The target is a STAS/SEC14 domain-containing protein from Ignavibacteriota, possibly a single domain of it: MKEKGMKNREKLDQLEKIKLIEALDLDEETSIRFFARRNDSKKEIQELEMKAEDIISELEKSFNSENKNQSENQKQLISEMLKTRESIELKRNQFISSIYDILTVEQIGRLIVFEKKFRDEIRQVLFDKKRH

The starting binder is a nanobody (VHH) of 122 residues: QVQLQESGGGLVQAGGSLRLSCAVSGSTLPLIVMDWYRQAPGKQRELVASLFANGSTDYADSVKGRFTITRDNAKNTVYLQMNSLKPEDTAVYYCHALFLLGDGFPLFVDYWGQGTQVTVSS

In silico complex, binder last:
């Protein structure tokens, strides 16, 4: 196994997991069920977020094209972006709705707050205090 | 579309120095970390150096004191200064970037350069 030289992505995933267990006060059994369902949801949302990034890339490419008839392509890309955004929000809401059998209402509330704060924490630590 | 372009590889004598560059373009996503990896023939790819967005760095034990990772913010370019090179440093060196994806719960996306060959002769 490639534990030596662990990727930074894996380190962040482990940190998130540890902090989430602490924030929600999860016991071992609840943790196993919760993370299994959360990981499935994250995979689906990851695919949709990457689709959205691909659409952004294609739109940028269309602006640099010498072809003057790009409006239909751009209309299709915009339509796909709106559909993709709707799908992402639907999947996020479906995950929250799906975990009431695993977590208490308070724990679900703590999860929603955690997601906002952890994202802000990542941005704060990694972006704002650059010295080197 | 994010693109990472490495340059600066080549052939160098043992004890010599080489500086690799990695230019990052096309990103609208928040950067978390820029890494250099290397892969020698028949070996697994290994992490060599990391430069986090907050400026902190980390190095593999095998290169500490010899390699330095730095960033030129104005050019969106990361450098790997490699000094006191050894034949064991011979490898393809890859630039890697990790970005924050999406607006909700943090997701991450990786991008890799195409690699640049470094050959250290005895």
């Amino acid at each position: 196994m490639k534990e030596k030289g662990m990727k930074n992505r894996e380190k962040l995933d482990q940190l998130e997991k540890i902090k989430l267990i602490e924030a929600l006060d999860l016991d071992e059994e609840t943790s196993i069920r919760f993370f299994a369902r959360r990981n499935d949801s994250k995979k689906e949302i990851q695919e949709l977020e990457m689709k959205a990034e691909d659409i952004i890339s294609e739109l940028e490419k269309s602006f640099n094209s010498e072809n003057k008839n790009q409006s239909e392509n751009q209309k299709q890309l915009i339509s796909e972006m709106l559909k993709t955004r709707e799908s992402i929000e639907l999947k996020r809401n479906q995950f929250i709705s799906s975990i009431y059998d695993i977590l208490t209402v308070e724990q679900i509330g703590r999860l929603i707050v955690f997601e906002k704060k952890f994202r802000d924490e990542i941005r704060q630590v990694l972006f704002d205090k650059k010295r080197h | 579309q994010v693109q990472l372009q490495e340059s600066g590889g080549g052939l160098v004598q043992a004890g010599g120095s080489l500086r690799l560059s990695c230019a990052v373009s096309g990103s609208t996503l928040p950067l978390i970390v820029m890494d250099w990896y290397r892969q020698a023939p028949g070996k697994q790819r290994e992490l060599v150096a990391s430069l986090f967005a907050n400026g902190s760095t980390d190095y593999a034990d095998s290169v500490k004191g010899r390699f330095t990772i730095t960033r030129d913010n104005a050019k969106n370019t990361v450098y790997l200064q490699m000094n006191s090179l050894k034949p064991e440093d011979t490898a393809v060196y890859y630039c890697h970037a990790l970005f924050l994806l999406g607006d909700g719960f943090p997701l991450f996306v990786d991008y890799w350069g195409q690699g640049t060959q470094v050959t250290v002769s005895s």

The site is mostly helical. The binder's CDR3 loop lies against target K42 to M50 and E115 to I122 and also reaches target N8, R9 and L12. CDR1 and CDR2 meet target N8, L126 and F127, among others. Numbering runs sequentially along each chain and follows no antibody scheme.

All structures and binding effects here are computed, not measured, and could be mistaken. Each candidate makes substitutions in the parent, the best design so far, and is compared with it.

Is the P106L/F108M candidate expected to keep, gain or lose binding?

Result: Likely to gain binding. In CDR3, P106 rests on target F118, R119 and I122, whereas leucine turns to target L12 and E16 and makes a backbone hydrogen bond to target K42. M108 retains the phenylalanine's backbone bonds to target R9 and Q46. Replacing the rigid proline may let the loop settle better, though neither substitution is tested alone. This candidate becomes the parent.

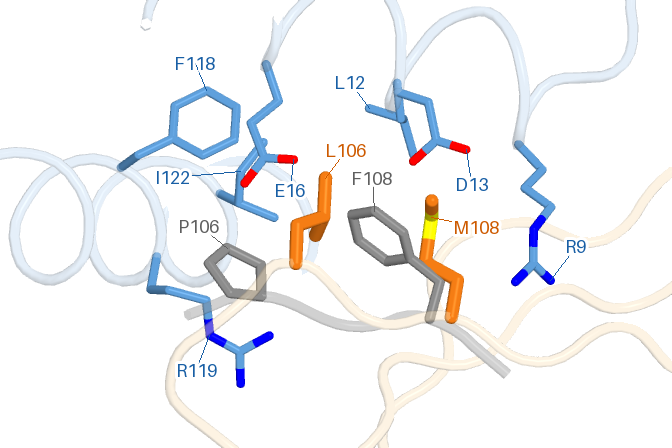
P106L/F108M beside target R9, L12, E16 and I122, with old side chains gray, new ones orange and target residues blue. Each close-up shows one of several predicted models, with close polar atoms joined by dashes; the text follows the consensus of the predictions, so the two can differ.

Would S50A/L98Q bind less well than the parent?

Result: Yes, far less well in the prediction, and no reliable pose emerges. In the parent, S50 of CDR2 hydrogen-bonds to target N8, and L98 of CDR3 lies against target N8 and R9. Alanine lacks the hydroxyl and glutamine makes a nonpolar contact polar, so either could be responsible.

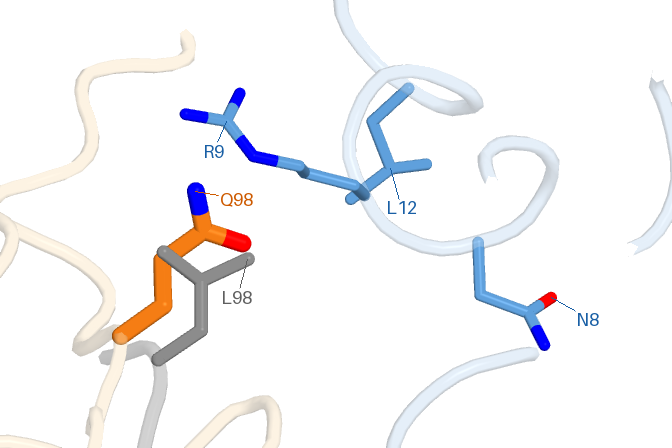
L98Q with target N8, R9 and L12.

Does L29S/L100K raise, lower or preserve binding?

Result: It is predicted to lower it. In CDR1, S29 trades leucine's packing against target E53 for a hydrogen bond. In CDR3, L100 touches target F127, while lysine finds no lasting partner. Lost nonpolar contact may outweigh the new bond.

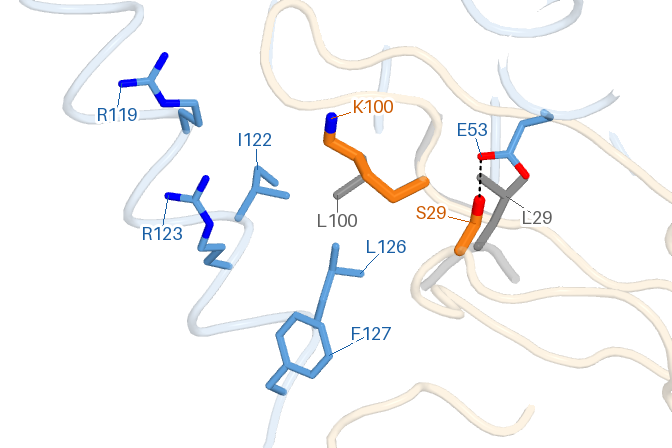
L29S/L100K with target E53, R119, R123 and F127.

Does L101I/D103S affect how the binder holds the target?

Result: It doesn't appear to in the model. Isoleucine at CDR3 position 101 still covers target E49 and M50, exchanging target Q46 for E53. S103 gives up aspartate's salt bridges to target R119 and R123 but adds a hydrogen bond to target R92, which suggests those bridges are replaceable. The parent stays.

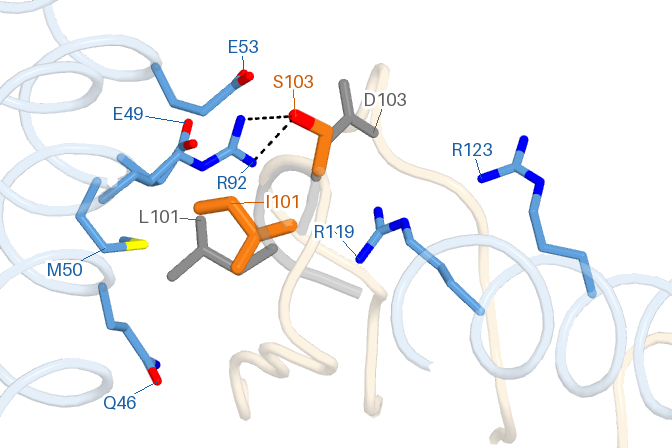
L101I/D103S among target E49, M50, R92, R119 and R123.

Should you expect D35S/L100Y to boost binding?

Result: No, expect a decline. Serine at CDR1 position 35 hydrogen-bonds to target N8 as aspartate does, and Y100 takes over leucine's contact with target F127. Binder F52 loses touch with target N8, but these largely preserved contacts do not clearly explain the decline.

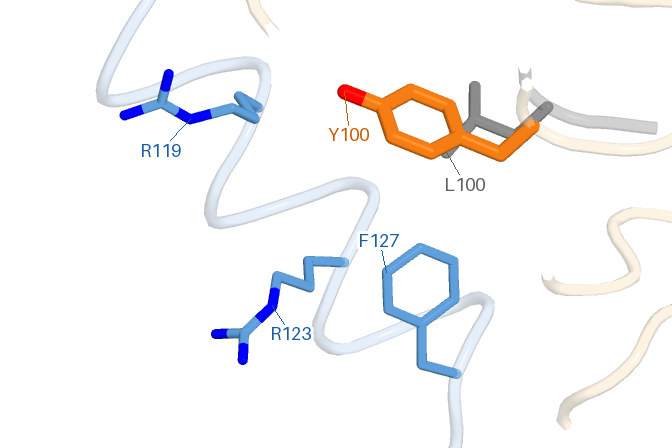
L100Y near target R119, R123 and F127.

Is Y59E likely to keep, gain or lose binding?

Result: Likely to keep it. Neither tyrosine nor glutamate at this CDR2 position makes a persistent contact, so the added charge probably has little to act on. The substitution is not retained.

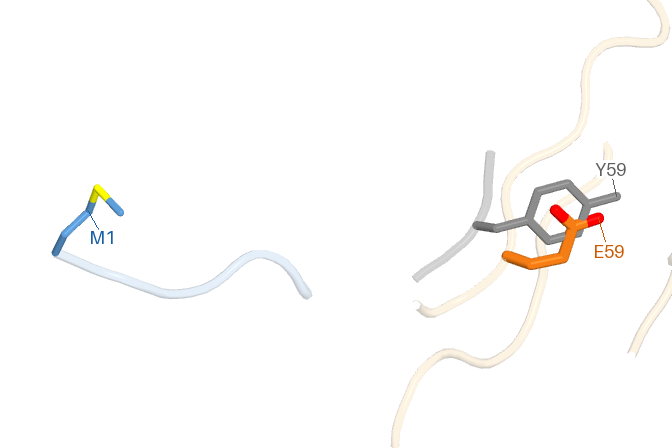
Y59E shown with target M1.

Would the F105M/M108F candidate bind less well than the parent?

Result: No, it is predicted to bind about as well. In CDR3, F105 spreads across target R38, S41, K42, I45, F95 and E115, of which methionine keeps only R38 and K42. Restoring F108 preserves the backbone bonds to target R9 and Q46. This hints that L106 drove the earlier gain, although the accompanying substitution leaves that uncertain. The parent is unchanged.

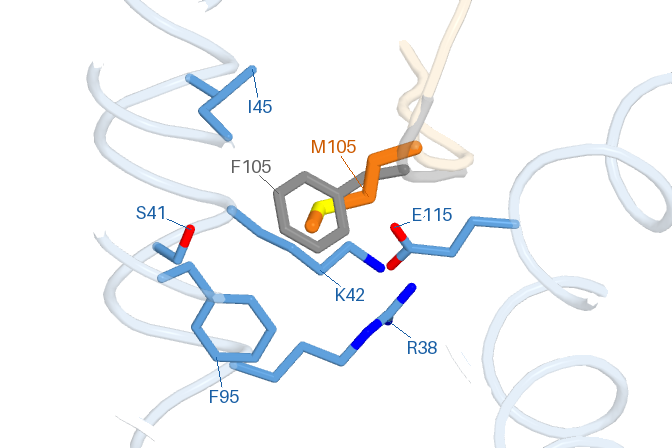
F105M beside target R38, K42, I45 and F95.

Does Y59R/L101I raise, lower or preserve binding?

Result: It is expected to preserve it. R59, like tyrosine, has no stable target partner, and I101 again shifts from target Q46 toward E53 while holding E49 and M50. Binder framework residues Q44 and E46 pick up contacts with target K2 to K4, without evident benefit. Neither substitution is adopted.

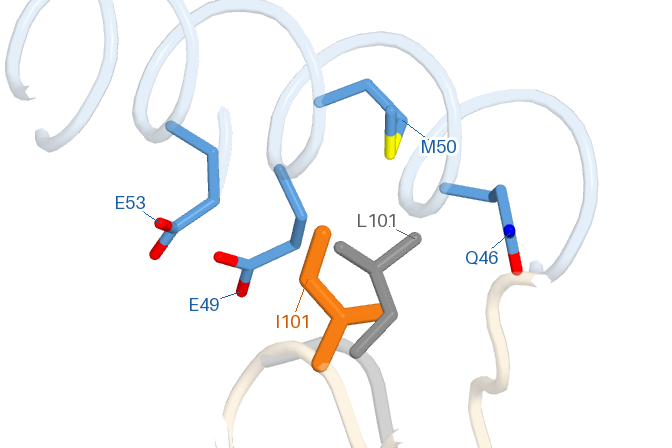
L101I against target Q46, E49, M50 and E53.

Does L101D affect binding?

Result: It seems to: predicted binding weakens sharply, and the model cannot place the binder with confidence. Leucine lies across target Q46, E49 and M50. Aspartate removes that nonpolar cover and would bring a negative charge near target E49 and E53, which probably explains why it fares so differently from isoleucine.

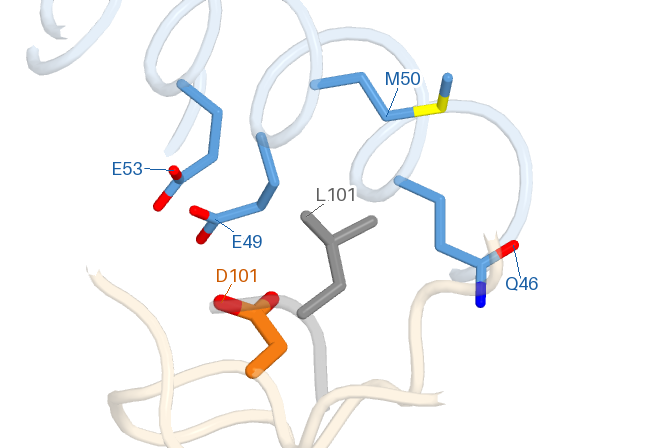
L101D with target Q46, E49, M50 and E53.

Should you expect a boost from A53N/L107E?

Result: No, a decline is predicted. N53 in CDR2 keeps alanine's contact with target F127. In CDR3, L107 sits against target K42, I45 and Q46, while glutamate loses that packing and approaches the like-charged target E49. Position 107 is the likelier cause, though it is not isolated.

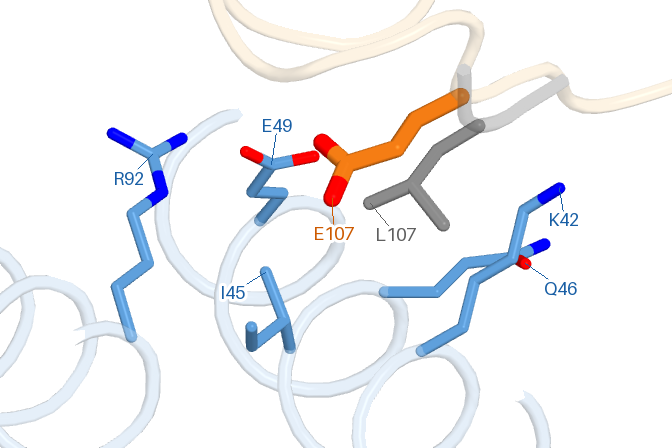
L107E near target K42, I45, Q46 and E49.

Is L98V expected to keep, gain or lose binding?

Result: Likely to lose binding. Leucine spans target N8 and R9, but the shorter valine reaches only R9, and binder L106 slips off target L12. Nonpolar character alone seems insufficient at position 98, where reach also appears to matter.

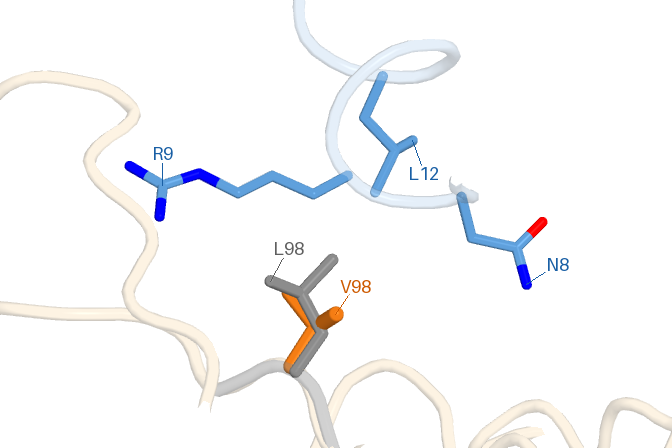
L98V beside target N8, R9 and L12.

Would G102D/L107Y bind less well than the parent?

Result: Yes, less well, according to the model. G102 in CDR3 only grazes target E49 and R119, whereas aspartate forms a salt bridge with target R123. Y107 keeps leucine's partners, target K42, I45 and Q46. Binder D103, however, now bridges to target R92 and sits near the like-charged target E49. Repulsion or tyrosine's bulk may offset the new bridges.

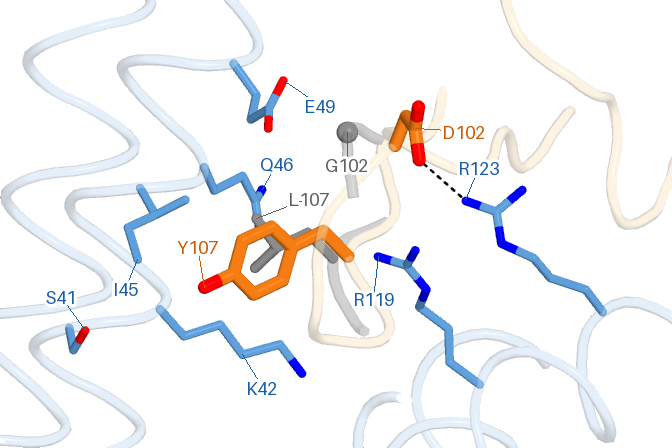
G102D/L107Y among target K42, I45, E49 and R123.

Does D103N/F105D raise, lower or preserve binding?

Result: The prediction is that it preserves it. N103 replaces the salt bridges to target R119 and R123 with hydrogen bonds. D105 abandons the ring's broad packing for a salt bridge with target R38, close to the like-charged target E115. Gains and losses may cancel, and the parent stands.

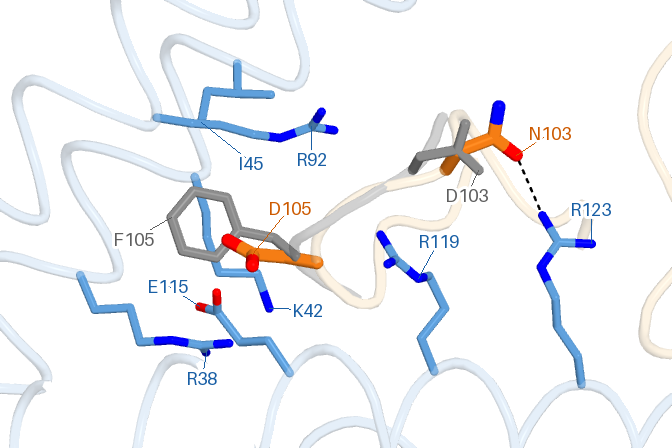
D103N/F105D with target R38, E115, R119 and R123.

Does Y59W affect binding?

Result: It doesn't appear to in the prediction. Even tryptophan forms no regular contact from here, consistent with this position lying outside the interface. Tyrosine stays.

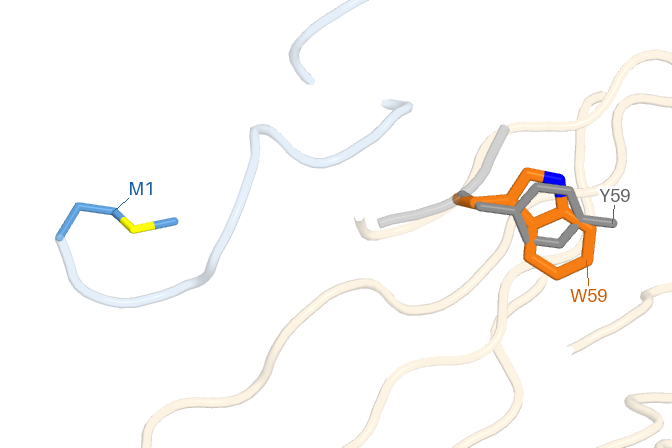
Y59W shown with target M1.

Should you expect G104Y to boost binding?

Result: Yes, a boost is likely. Glycine at this CDR3 position only brushes target R92, E115 and R119. Tyrosine lays its ring against target I88, E89 and R92 and hydrogen-bonds to E89. Filling unused space seems to outweigh the loss of backbone bonds from binder D103 and L106. This single substitution gives the new parent.

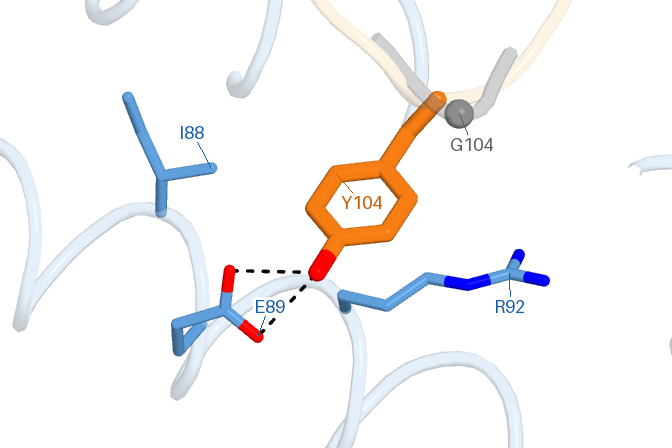
G104Y against target I88, E89 and R92.

Is the D35P/L101N candidate likely to keep, gain or lose binding?

Result: A large loss is likely. Proline gives up D35's hydrogen bond to target N8 and may strain the backbone. N101 scarcely reaches target Q46, E49 and M50, which leucine covers. The loss fits a need for nonpolar bulk at 101, but proline could share the blame.

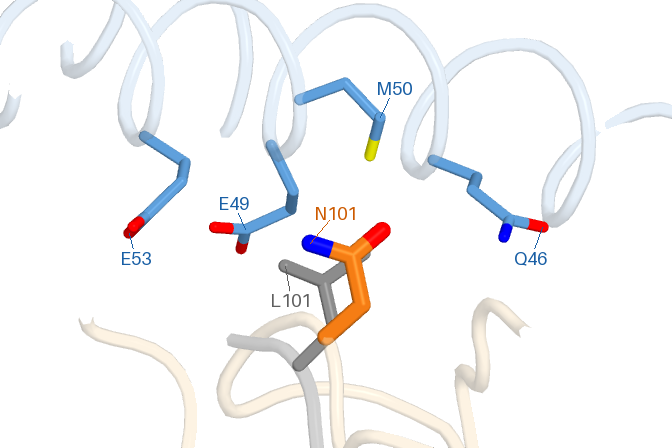
L101N near target Q46, E49 and M50.

Would F52W/G102A bind less well than the parent?

Result: No, it is predicted to bind better. F52 in CDR2 touches only target N8, while the larger tryptophan also reaches the nonpolar target L12 and L126. A102 loses glycine's backbone bond to target R119 and hardly meets target E49, while binder D103 gains a salt bridge with target R123. Tryptophan is the more plausible contributor, but the two are not separated, and both pass into the new parent.

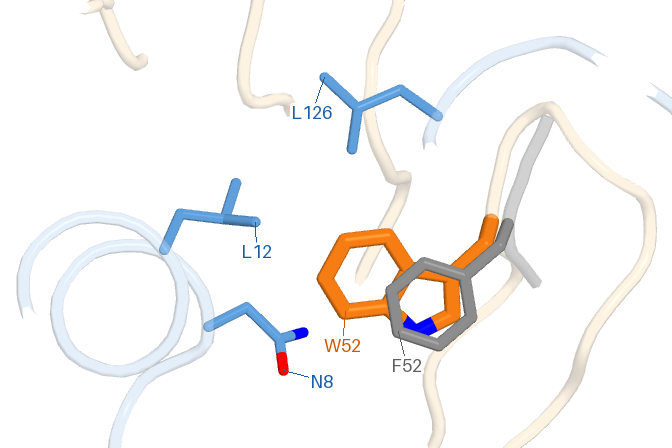
F52W beside target N8, L12 and L126.

Does V33D/F105M raise, lower or preserve binding?

Result: It is modelled as preserving it. V33 in CDR1 makes only glancing contact with target N8, where aspartate adds a hydrogen bond. M105 keeps target R38, K42 and F95 but releases S41, I45 and E115. The changes may balance, and neither is kept.

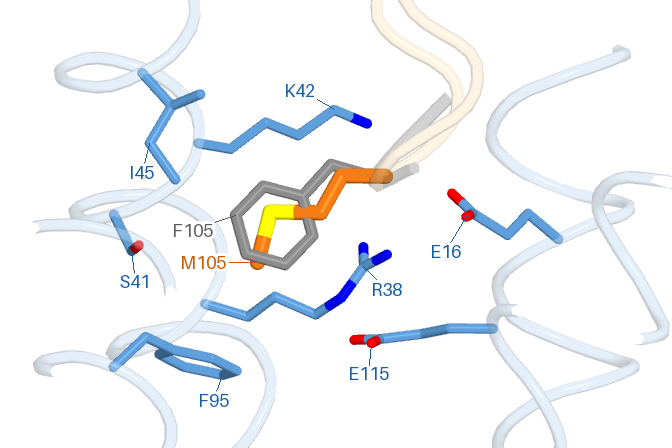
F105M with target R38, S41, K42, I45 and F95.

The best design overall carries F52W/G102A/G104Y/P106L/F108M and is predicted to bind far better than the start, with a confidently modelled interface. Its sequence is: QVQLQESGGGLVQAGGSLRLSCAVSGSTLPLIVMDWYRQAPGKQRELVASLWANGSTDYADSVKGRFTITRDNAKNTVYLQMNSLKPEDTAVYYCHALFLLADYFLLMVDYWGQGTQVTVSS

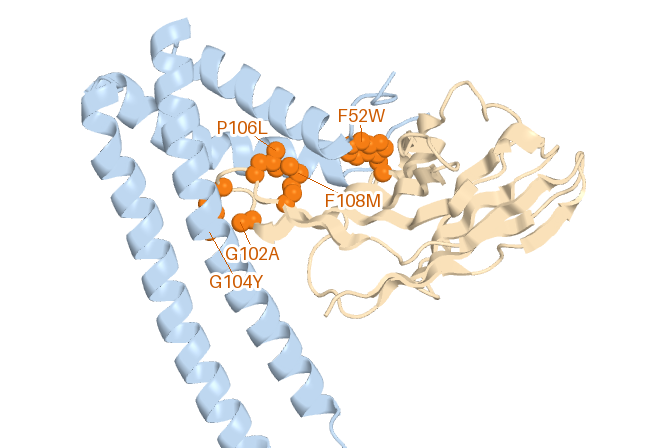
The final complex, with the target pale blue, the binder pale orange and side chains that differ from the start as orange spheres.

Against this target, the predictions favor a CDR3 rich in nonpolar side chains. Binder position 101 suits leucine or isoleucine over target E49 and M50, and 98 prefers leucine to valine beside target R9. Tyrosine does better than glycine at 104, and in the best design it rests on target I45, E49 and R92, so its exact placement is uncertain. Substitutions made in pairs also support W52 and L106 near target L12, L100 on target F127, and L107 against target K42 and I45.

Polar contacts complete the modelled interface. Binder D35 and S50 hydrogen-bond to target N8, the backbone at 108 bonds to target R9 and Q46, and binder D110 pairs with target R9. Binder positions 59, 103 and 105 appear tolerant, and 108 accepts methionine or phenylalanine. The predictions argue most clearly against aspartate at 101 and, more tentatively, against other polar replacements for the contacting leucines or further negative charge near target E49.